# Side chains at the interface of a nanobody and a DUF4232 protein

The target is a DUF4232 domain-containing protein from the bacterial family Nocardiopsaceae, and the sequence used here may represent a single domain.

Target sequence: MAAPEQPEDACRPQDVVATVEVDRTDYPAGVSPRITVTVVNTGAQTCTVDVSPESMELRITSGDDRIFSTADCVEGQSRDREQLHRGVPVTRTVEWDRTRSWTDCRDADVAARSGTYVATLHSDYDEGAEQQVFRLN

The site spans several β-strands and their neighbouring loops, and the binder is a nanobody (VHH) of 119 residues.

Starting nanobody: QVQLQESGGGLVQPGGSLRLSCAASGFTSTSYVDSWVRQAPGEGREWVSTIIGSGGPTYYADSVKGRFTIARDNVKNTLYLLMDSLKSDDTAVYYCARYDVFEGGKRYWGQGTQVTVSS

Here is the predicted structure of the unmutated complex.
Amino acid sequence: MAAPEQPEDACRPQDVVATVEVDRTDYPAGVSPRITVTVVNTGAQTCTVDVSPESMELRITSGDDRIFSTADCVEGQSRDREQLHRGVPVTRTVEWDRTRSWTDCRDADVAARSGTYVATLHSDYDEGAEQQVFRLN
Amino acid sequence: QVQLQESGGGLVQPGGSLRLSCAASGFTSTSYVDSWVRQAPGEGREWVSTIIGSGGPTYYADSVKGRFTIARDNVKNTLYLLMDSLKSDDTAVYYCARYDVFEGGKRYWGQGTQVTVSS
């Protein structure tokens, strides 16, 4: 990918660090996890990253079971473009209500069960992003 | 009443070593993006290093790679910059900056500590 020359140009994946963090490792009943994606440009040129839920997908799994995704059932096209100045992070936080989501947008309110869950980032910038393990009680 | 306070600067000879500390107080979150930024007299601010999340990853400007190490002690809530093989070009005021991961990336700055590399 060509190096950005102007702030409106897309950041190269090698110049962007993306991380996923959860605000607790153990959630009492009724407490919603807050999950935050942070992106930082480590390159010299200010450049643009799309931080929308579709482009910076947070996926929550339990074992092999896919529980939730920020990309599920997004209405219309959403874009959330941010210019990243070198070293200045941009963050987006999702408060997960502990309810499963579905790719086919089925009308089912299914609560996530007690147990161990993993939050994972899926994006063009997810190289090196560490998954986050947490428990629901 | 959040606060960042740098310390550990001083006068050092070329080739020497120094450890900067940045004590953080009043922060309530558990995850931060912490950076060191330096400013030489008459120049703009230069990004030096970043550490992300509770245990890394870490990143460095090309001018300091292999010589500087950023570290964070989560128990003491203190950010460090370990500087080895110092050169005159490293002379600057060094600032720590903290971005709170869970508060929209709100940025906090310390007051700065002077590092002077001179024979």
């Amino acid at each position: 990918m060509a190096a950005p020359e102007q702030p409106e140009d897309a950041c190269r994946p090698q110049d962007v660090v993306a991380t996923v963090e959860v605000d607790r490792t153990d959630y009492p009943a009724g407490v919603s996890p807050r999950i935050t994606v942070t992106v930082v440009n480590t390159g010299a040129q200010t450049c643009t990253v799309d931080v929308s839920p579709e482009s910076m997908e947070l996926r929550i799994t339990s074992g092999d079971d896919r529980i939730f995704s920020t990309a599920d059932c997004v209405e219309g096209q959403s874009r959330d473009r941010e210019q990243l100045h070198r070293g200045v992070p941009v963050t987006r936080t999702v408060e997960w209500d502990r309810t499963r989501s579905w790719t086919d947008c089925r009308d089912a309110d299914v609560a996530a069960r007690s147990g161990t869950y993993v939050a994972t980032l899926h994006s063009d910038y997810d190289e090196g992003a560490e998954q986050q393990v947490f428990r629901l009680n | 009443q959040v606060q960042l306070q740098e310390s550990g600067g001083g006068l050092v000879q070329p080739g020497g070593s120094l450890r900067l500390s940045c004590a953080a107080s009043g922060f309530t979150s558990t995850s931060y993006v912490d950076s060191w930024v330096r400013q030489a007299p008459g120049e703009g601010r230069e990004w030096v290093s970043t550490i992300i999340g509770s245990g890394g990853p870490t990143y460095y400007a090309d001018s300091v790679k292999g010589r500087f190490t950023i570290a964070r002690d989560n128990v003491k809530n203190t950010l460090y910059l370990l500087m080895d093989s110092l050169k005159s070009d490293d002379t600057a005021v060094y600032y720590c900056a903290r971005y709170d991961v869970f508060e929209g990336g709100k940025r906090y700055w310390g007051q700065g500590t002077q590092v002077t590399v001179s024979s």

Both chains are numbered sequentially, without an antibody scheme. The target's strands present Val17, Val40, Glu21, Arg34 and a group of threonines, while a loop presents Arg86, Gly87, Val88 and Pro89. The nanobody meets this surface with framework residue Trp47 and its three binding loops, CDR1 to CDR3.

All structures and binding effects described here are computed predictions, not laboratory measurements. Each step alters the current lead, the best design so far, and is compared with it.

## 1. Val101→Tyr/Gly104→Leu

In CDR3, Val101 rests against the target's Thr36, and Gly104 grazes its Thr91. Enlarging both is predicted to weaken binding, so the starting design remains the current lead. The variant cannot be placed reliably on the target. Crowding against the strands is plausible, but neither substitution can be blamed individually.

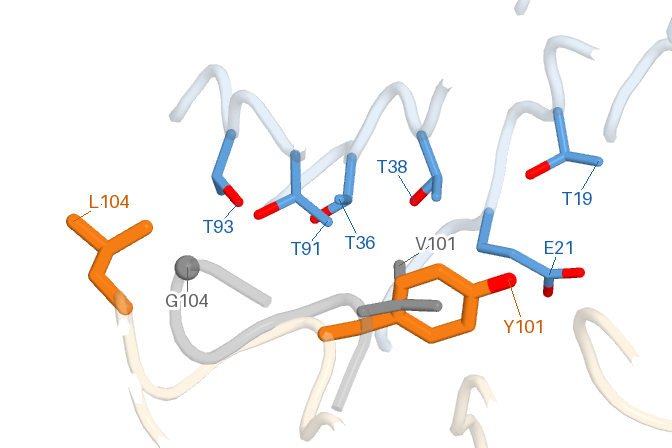
Val101→Tyr/Gly104→Leu near target Thr36, Thr38 and Thr91, with old side chains gray, new ones orange and target residues blue. These views use one predicted model apiece and draw its polar contacts as dashes; the text follows the consensus of the predictions, so the two can differ.

## 2. Tyr59→Ile/Phe102→Arg

Tyr59 in CDR2 lies against target Val17 and Thr42. Phe102 in CDR3 covers target Glu21, Val22, Asp23 and Thr36, and its backbone hydrogen-bonds to Arg34. Predicted affinity is essentially unchanged, and the pair is not kept.

Arg102 contacts only Asp23, whereas Ile59 adds target Val40 to its predecessor's partners. The binder's Pro57 and Val101 also settle against target Thr19 and Thr91, respectively. These gains may offset the loss of the phenyl ring.

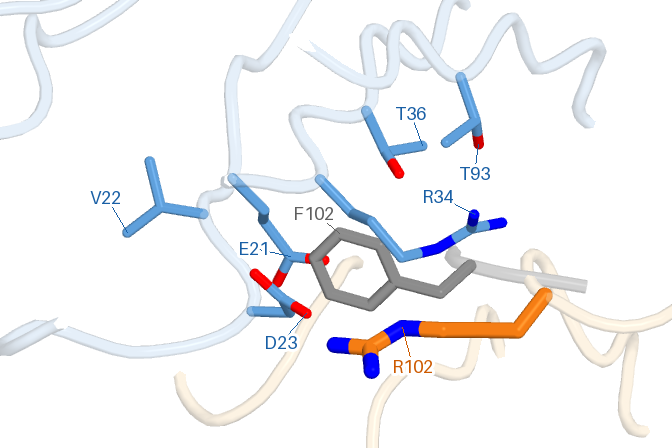
Phe102→Arg beside target Glu21, Val22, Asp23, Arg34 and Thr36.

## 3. Gly105→Pro

Gly105 in CDR3 makes only glancing contact with target Thr91. Proline, which restricts the backbone, leaves predicted affinity about level, and glycine stays. The variant's position on the target is uncertain, so contacts cannot explain this tolerance.

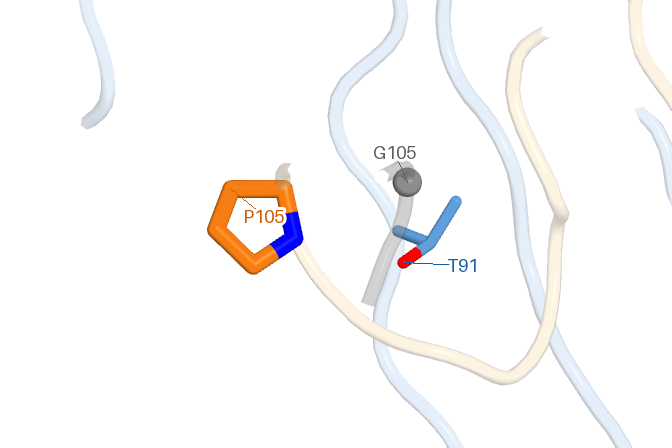
Gly105→Pro near target Thr91, with the variant superimposed on the earlier design's pose.

## 4. Gly55→Arg/Tyr99→Leu

Gly55 in CDR2 has no consistent partner, while Tyr99 in CDR3 sits against target Pro89. Together the substitutions are predicted to strengthen binding, and both enter the current lead.

Leu99 keeps the Pro89 contact, Arg55 just reaches target Glu130 and Gln132, and the binder's Arg107 gains a hydrogen bond to the backbone of target Gly87. The smaller leucine may let CDR3 settle closer to that loop, and arginine may be attracted to Glu130, but their contributions cannot be separated.

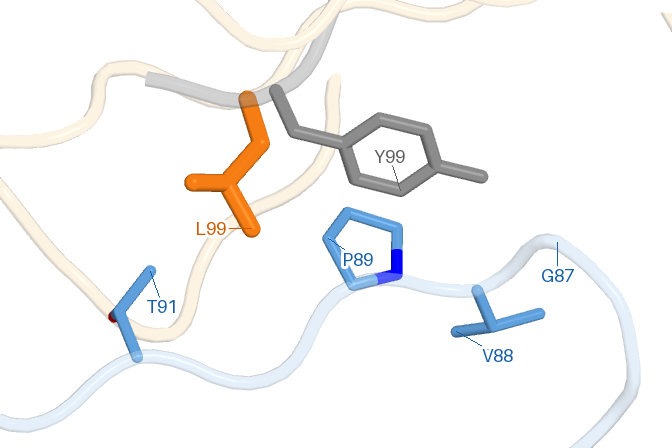
Tyr99→Leu with target Gly87, Val88, Pro89 and Thr91.

## 5. Leu99→Ile

The binder's Leu99, resting on target Pro89, is exchanged for its isomer. Predicted affinity is far lower, and leucine is retained. No dependable model of the complex emerges. Isoleucine branches at the β-carbon, closer to the backbone than leucine or tyrosine, which suggests that this position has little room for early branching.

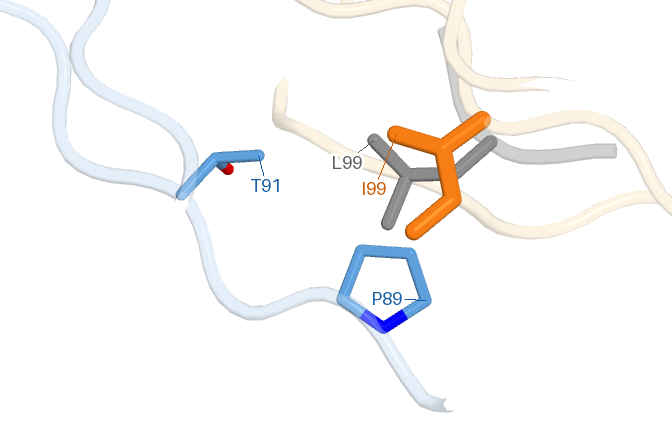
Leu99→Ile next to target Pro89 and Thr91.

## 6. Thr30→Asp/Arg107→Glu

Thr30 in CDR1 brushes target Asp23. Arg107 in CDR3 hydrogen-bonds to the backbone of target Gly87 and lies along Val88 and Pro89. The two acidic replacements are predicted to weaken binding greatly and are dropped.

The resulting contacts are uncertain. Glutamate cannot donate arginine's hydrogen bond, and Asp30 would put a negative charge near Asp23, so either substitution could be responsible.

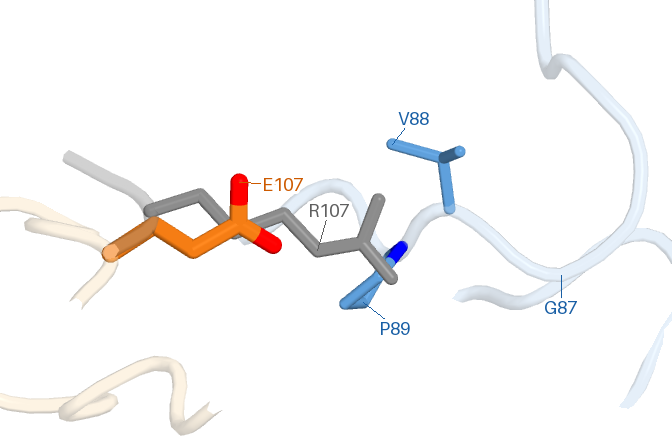
Arg107→Glu alongside target Gly87, Val88 and Pro89.

## 7. Gly53→Arg

Gly53 in CDR2 lightly touches target Glu21. With arginine here, predicted affinity is lower, so the current lead stands. The variant has no well-defined placement, despite the opportunity to pair opposite charges. The loop may depend on glycine's small size or backbone flexibility.

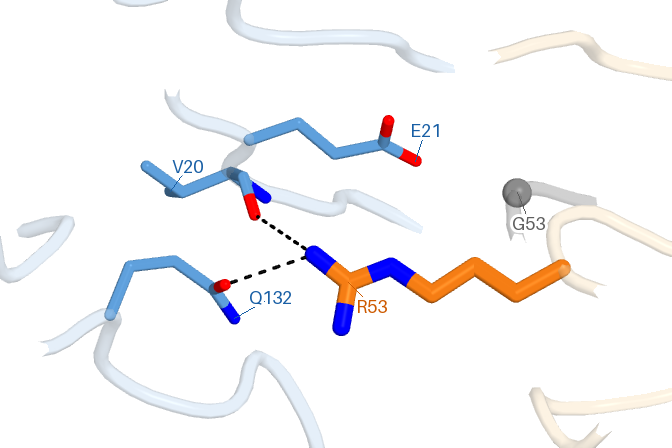
Gly53→Arg near target Val20, Glu21 and Gln132.

## 8. Arg107→Lys

This substitution preserves the positive charge of the binder's Arg107, which meets target Gly87, Val88 and Pro89. It is predicted to weaken binding sharply, and arginine stays.

Lysine's contacts cannot be assigned with confidence, but charge alone appears insufficient. Arginine's flat guanidinium group can both lie against a surface and donate hydrogen bonds, a combination that neither lysine nor glutamate is likely to reproduce.

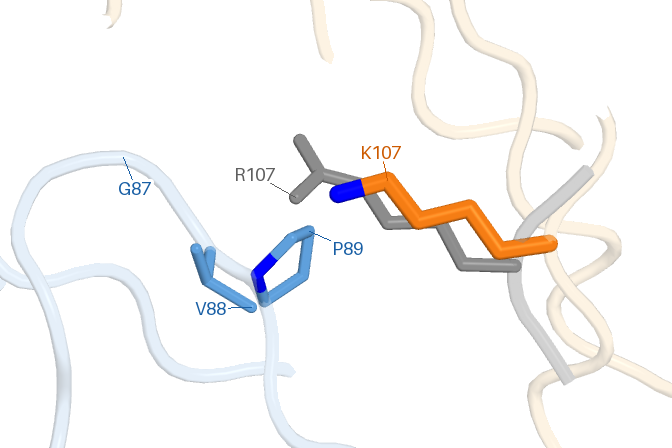
Arg107→Lys at the target loop containing Gly87, Val88 and Pro89.

## 9. Val101→Gln

In the current lead, Val101 of CDR3 contacts target Glu21 and Thr36. Glutamine gives higher predicted affinity and is carried forward.

Gln101 hydrogen-bonds to target Thr38 through its side chain and to Thr36 and Thr93 through its backbone. Its neighbour Phe102 gains packing against target Arg34 and Ile35, although the binder's Ser31 loses a hydrogen bond to Glu21. A slender, flexible polar side chain probably suits these threonine hydroxyls better than valine or the bulky tyrosine of step 1.

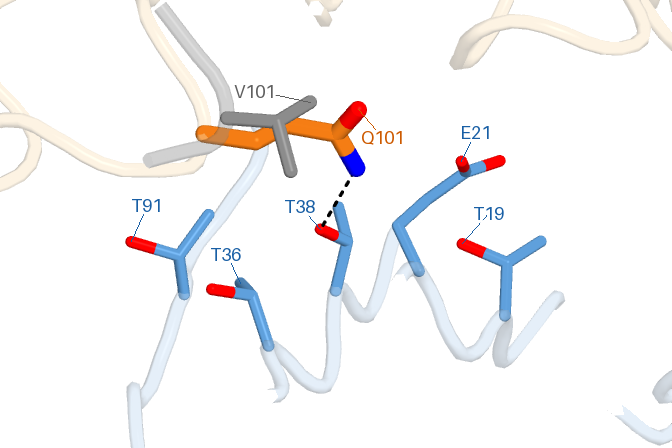
Val101→Gln among target Thr19, Glu21, Thr36, Thr38 and Thr91.

## 10. Ser54→Arg

Ser54 in CDR2 hydrogen-bonds to target Glu21 through both backbone and side chain. Arginine is predicted to strengthen binding and joins the current lead.

The contacts do not explain this, since both hydrogen bonds disappear and Arg54 finds no stable partner. Longer-range attraction to the target's acidic Glu21 and Asp23 is one possibility.

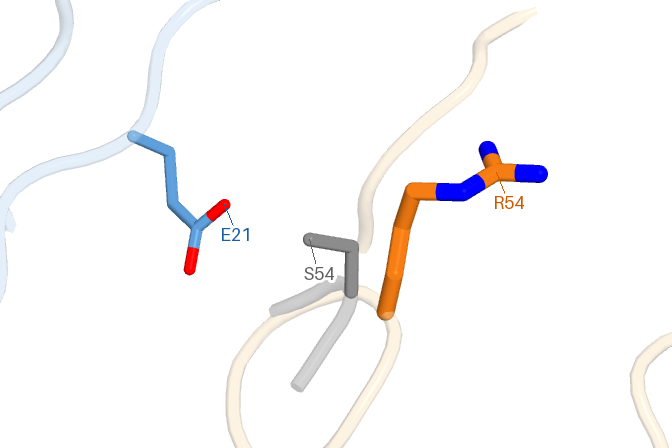
Ser54→Arg shown with target Glu21.

## 11. Val33→Trp

Val33 in CDR1 presses against target Pro89. Predicted affinity falls steeply with tryptophan, so valine remains. The complex cannot be modelled confidently. Because the binder's Leu99 and Arg107 also gather around Pro89, there is probably too little space for an indole ring.

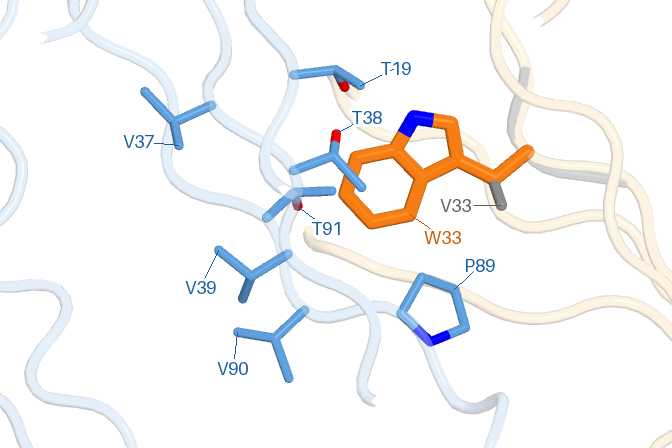
Val33→Trp near target Thr38, Pro89 and Thr91, with the variant overlaid on the earlier design's pose.

## 12. Ser29→Phe/Thr30→Ser

In CDR1, Ser29 has no regular contact with the target, and Thr30 only skims its Asp23. The pair is predicted to weaken binding and is set aside.

Phe29 scarcely reaches target Arg34, and Ser30 has no lasting contact. A largely exposed aromatic ring may offer little, or losing threonine's methyl group may unsettle the loop, but such marginal contacts leave the cause open.

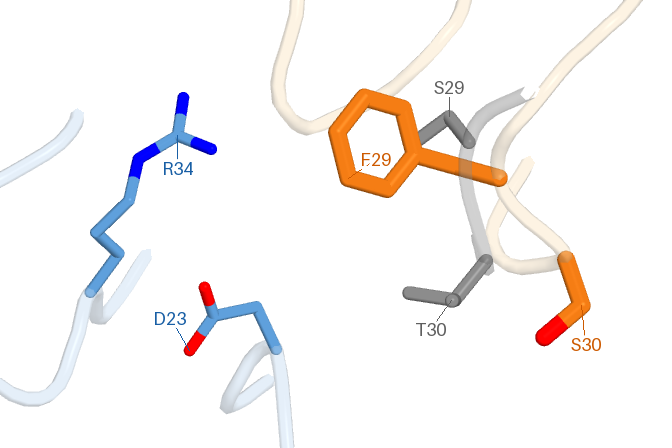
Ser29→Phe/Thr30→Ser near target Asp23 and Arg34.

## 13. Ser35→Asp

The binder's Ser35, at the end of CDR1, sits just within reach of target Gly87. Aspartate makes predicted affinity much lower and is rejected. There is no trustworthy structure to inspect, but a carboxylate enclosed beside this loop would probably shed its surrounding water without adequate compensation.

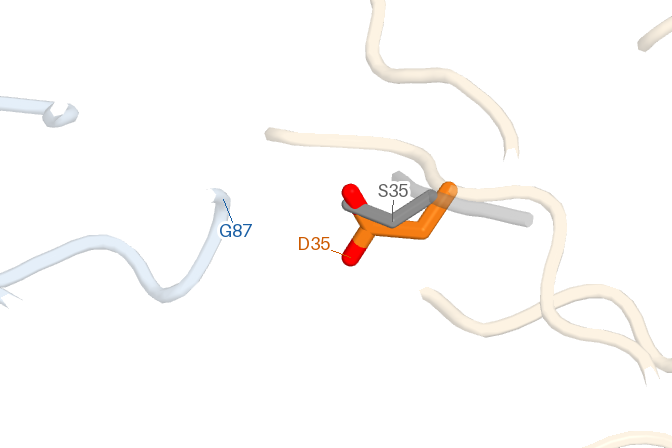
Ser35→Asp beside target Gly87.

## 14. Pro57→Ser

Pro57 in CDR2 makes faint contact with target Thr19. Replacing it with serine is predicted to strengthen binding, and this variant becomes the current lead. Ser57 has no persistent target contact, so the benefit seems indirect. Removing proline's backbone constraint may help neighbouring CDR2 residues align with the target.

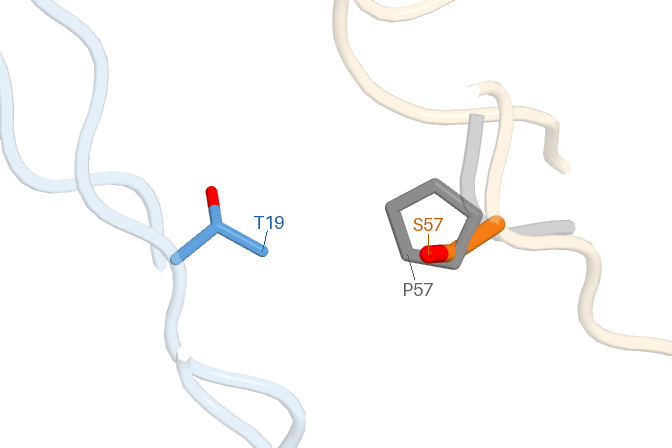
Pro57→Ser shown with target Thr19.

## 15. Tyr59→Ala

Tyr59 of CDR2 now leans on target Val17. Trimming it to alanine makes no appreciable difference to predicted affinity, and tyrosine is kept. Ala59 only grazes target Val17 and Thr42, which suggests that the aromatic ring adds little overall.

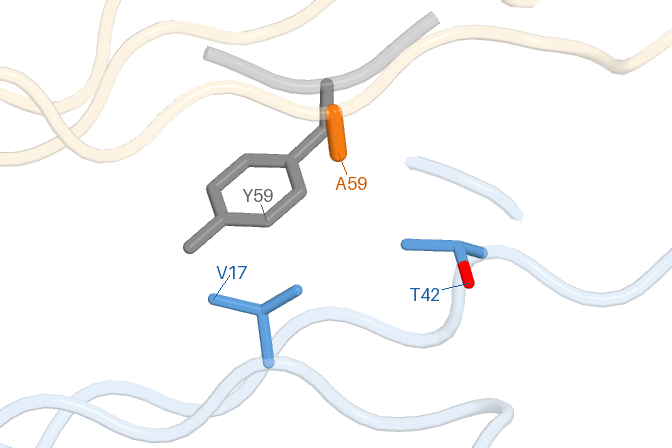
Tyr59→Ala opposite target Val17 and Thr42.

## 16. Tyr59→Asn

The same binder tyrosine, against target Val17, now becomes a small polar amide. Predicted affinity is far lower, leaving the current lead unchanged.

Asn59 contacts target Thr42 instead of Val17, and a new salt bridge between the binder's Arg54 and target Glu21 does not compensate. Since alanine is tolerated, as is isoleucine within the pair in step 2, the likely problem is polarity beside a nonpolar patch rather than lost bulk.

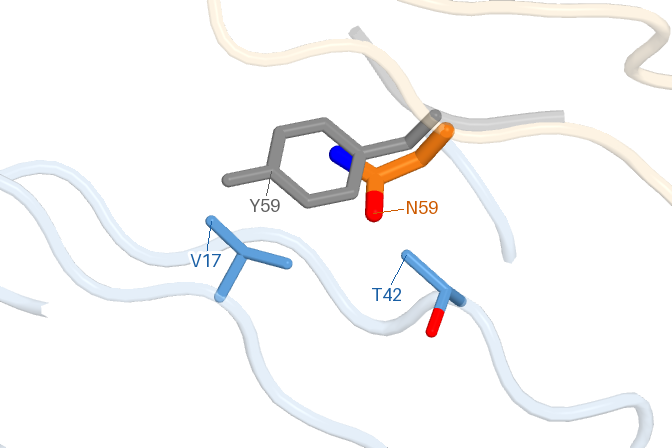
Tyr59→Asn with target Val17 and Thr42.

## 17. Val33→Ile/Tyr59→Trp

Two binder residues grow: Val33, which contacts target Pro89, and Tyr59, which contacts target Val17. The combination is predicted to weaken binding severely and is discarded. Its arrangement on the target is unresolved. Crowding at position 33 would agree with step 11, but Trp59 could also be too large.

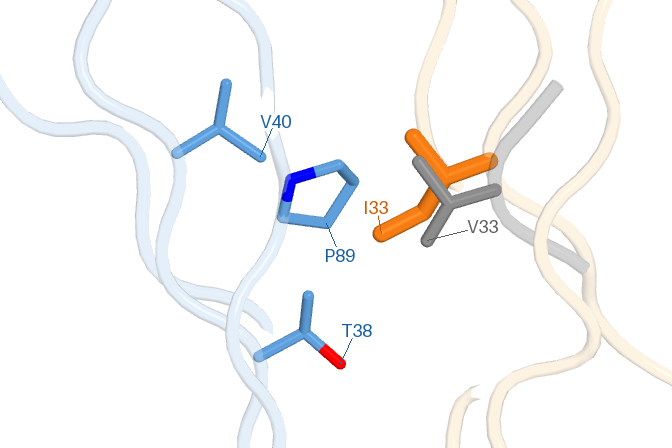
Val33→Ile near target Thr38, Val40 and Pro89.

## 18. Ile52→Val/Arg55→Asn

In CDR2, Ile52 rests on target Thr19, while Arg55 now lies against target Glu130 and forms a salt bridge with it. Shortening both gives much lower predicted affinity, and neither substitution is kept.

Val52 still reaches Thr19, and Asn55 makes a hydrogen bond to Glu130 in place of the salt bridge. Target Glu21 gains a hydrogen bond from the binder's Ser31 and a salt bridge with Arg54. The lost charge pair, reduced nonpolar bulk at position 52, or both may outweigh these additions.

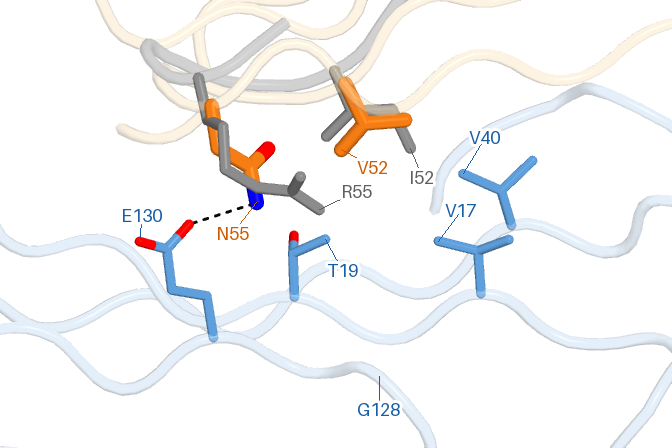
Ile52→Val/Arg55→Asn with target Val17, Thr19, Val40 and Glu130.

## The final design and what the target favors

The best design is the variant from step 14, which carries Ser54→Arg/Gly55→Arg/Pro57→Ser/Tyr99→Leu/Val101→Gln. Its predicted affinity is far higher than that of the starting nanobody, and its interface is modelled with confidence.

Final nanobody: QVQLQESGGGLVQPGGSLRLSCAASGFTSTSYVDSWVRQAPGEGREWVSTIIGRRGSTYYADSVKGRFTIARDNVKNTLYLLMDSLKSDDTAVYYCARLDQFEGGKRYWGQGTQVTVSS

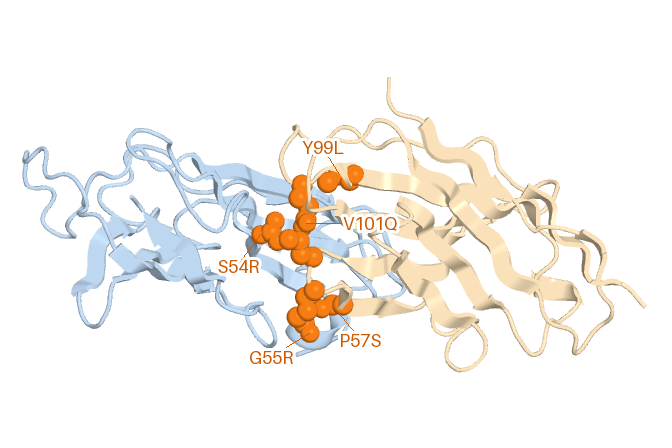
The final complex, with the target pale blue, the binder pale orange and side chains that differ from the start as orange spheres.

At the target loop from Arg86 to Pro89, the predictions favor a close fit. The binder's Val33, Leu99 and Arg107 surround Pro89, with Arg107 also hydrogen-bonding to the Gly87 backbone, and Trp47 covers target Thr42, Arg86 and Gly87. Tryptophan at binder position 33, aspartate at 35, isoleucine at 99 and lysine at 107 each carry a large predicted cost, so even conservative substitutions are risky here.

Along the strands, the predictions favor glutamine at binder position 101 for hydrogen bonds to the target's threonines. Beside it, Phe102 spreads across target residues 21 to 23 and 34 to 36, although its contribution is never tested alone.

In CDR2, the favored pattern is Ile52 against target Thr19, glycine at 53, serine at 57 and arginines at 54 and 55. In the final model, Arg54 hydrogen-bonds to the backbone of target Val22, and Arg55 pairs with target Glu130. Positive charge needs careful placement, since arginine at 53 lowers predicted affinity. At binder position 59, the predictions favor a side chain that offers target Val17 a nonpolar surface, whether tyrosine's ring or alanine's methyl group, over asparagine's polar amide.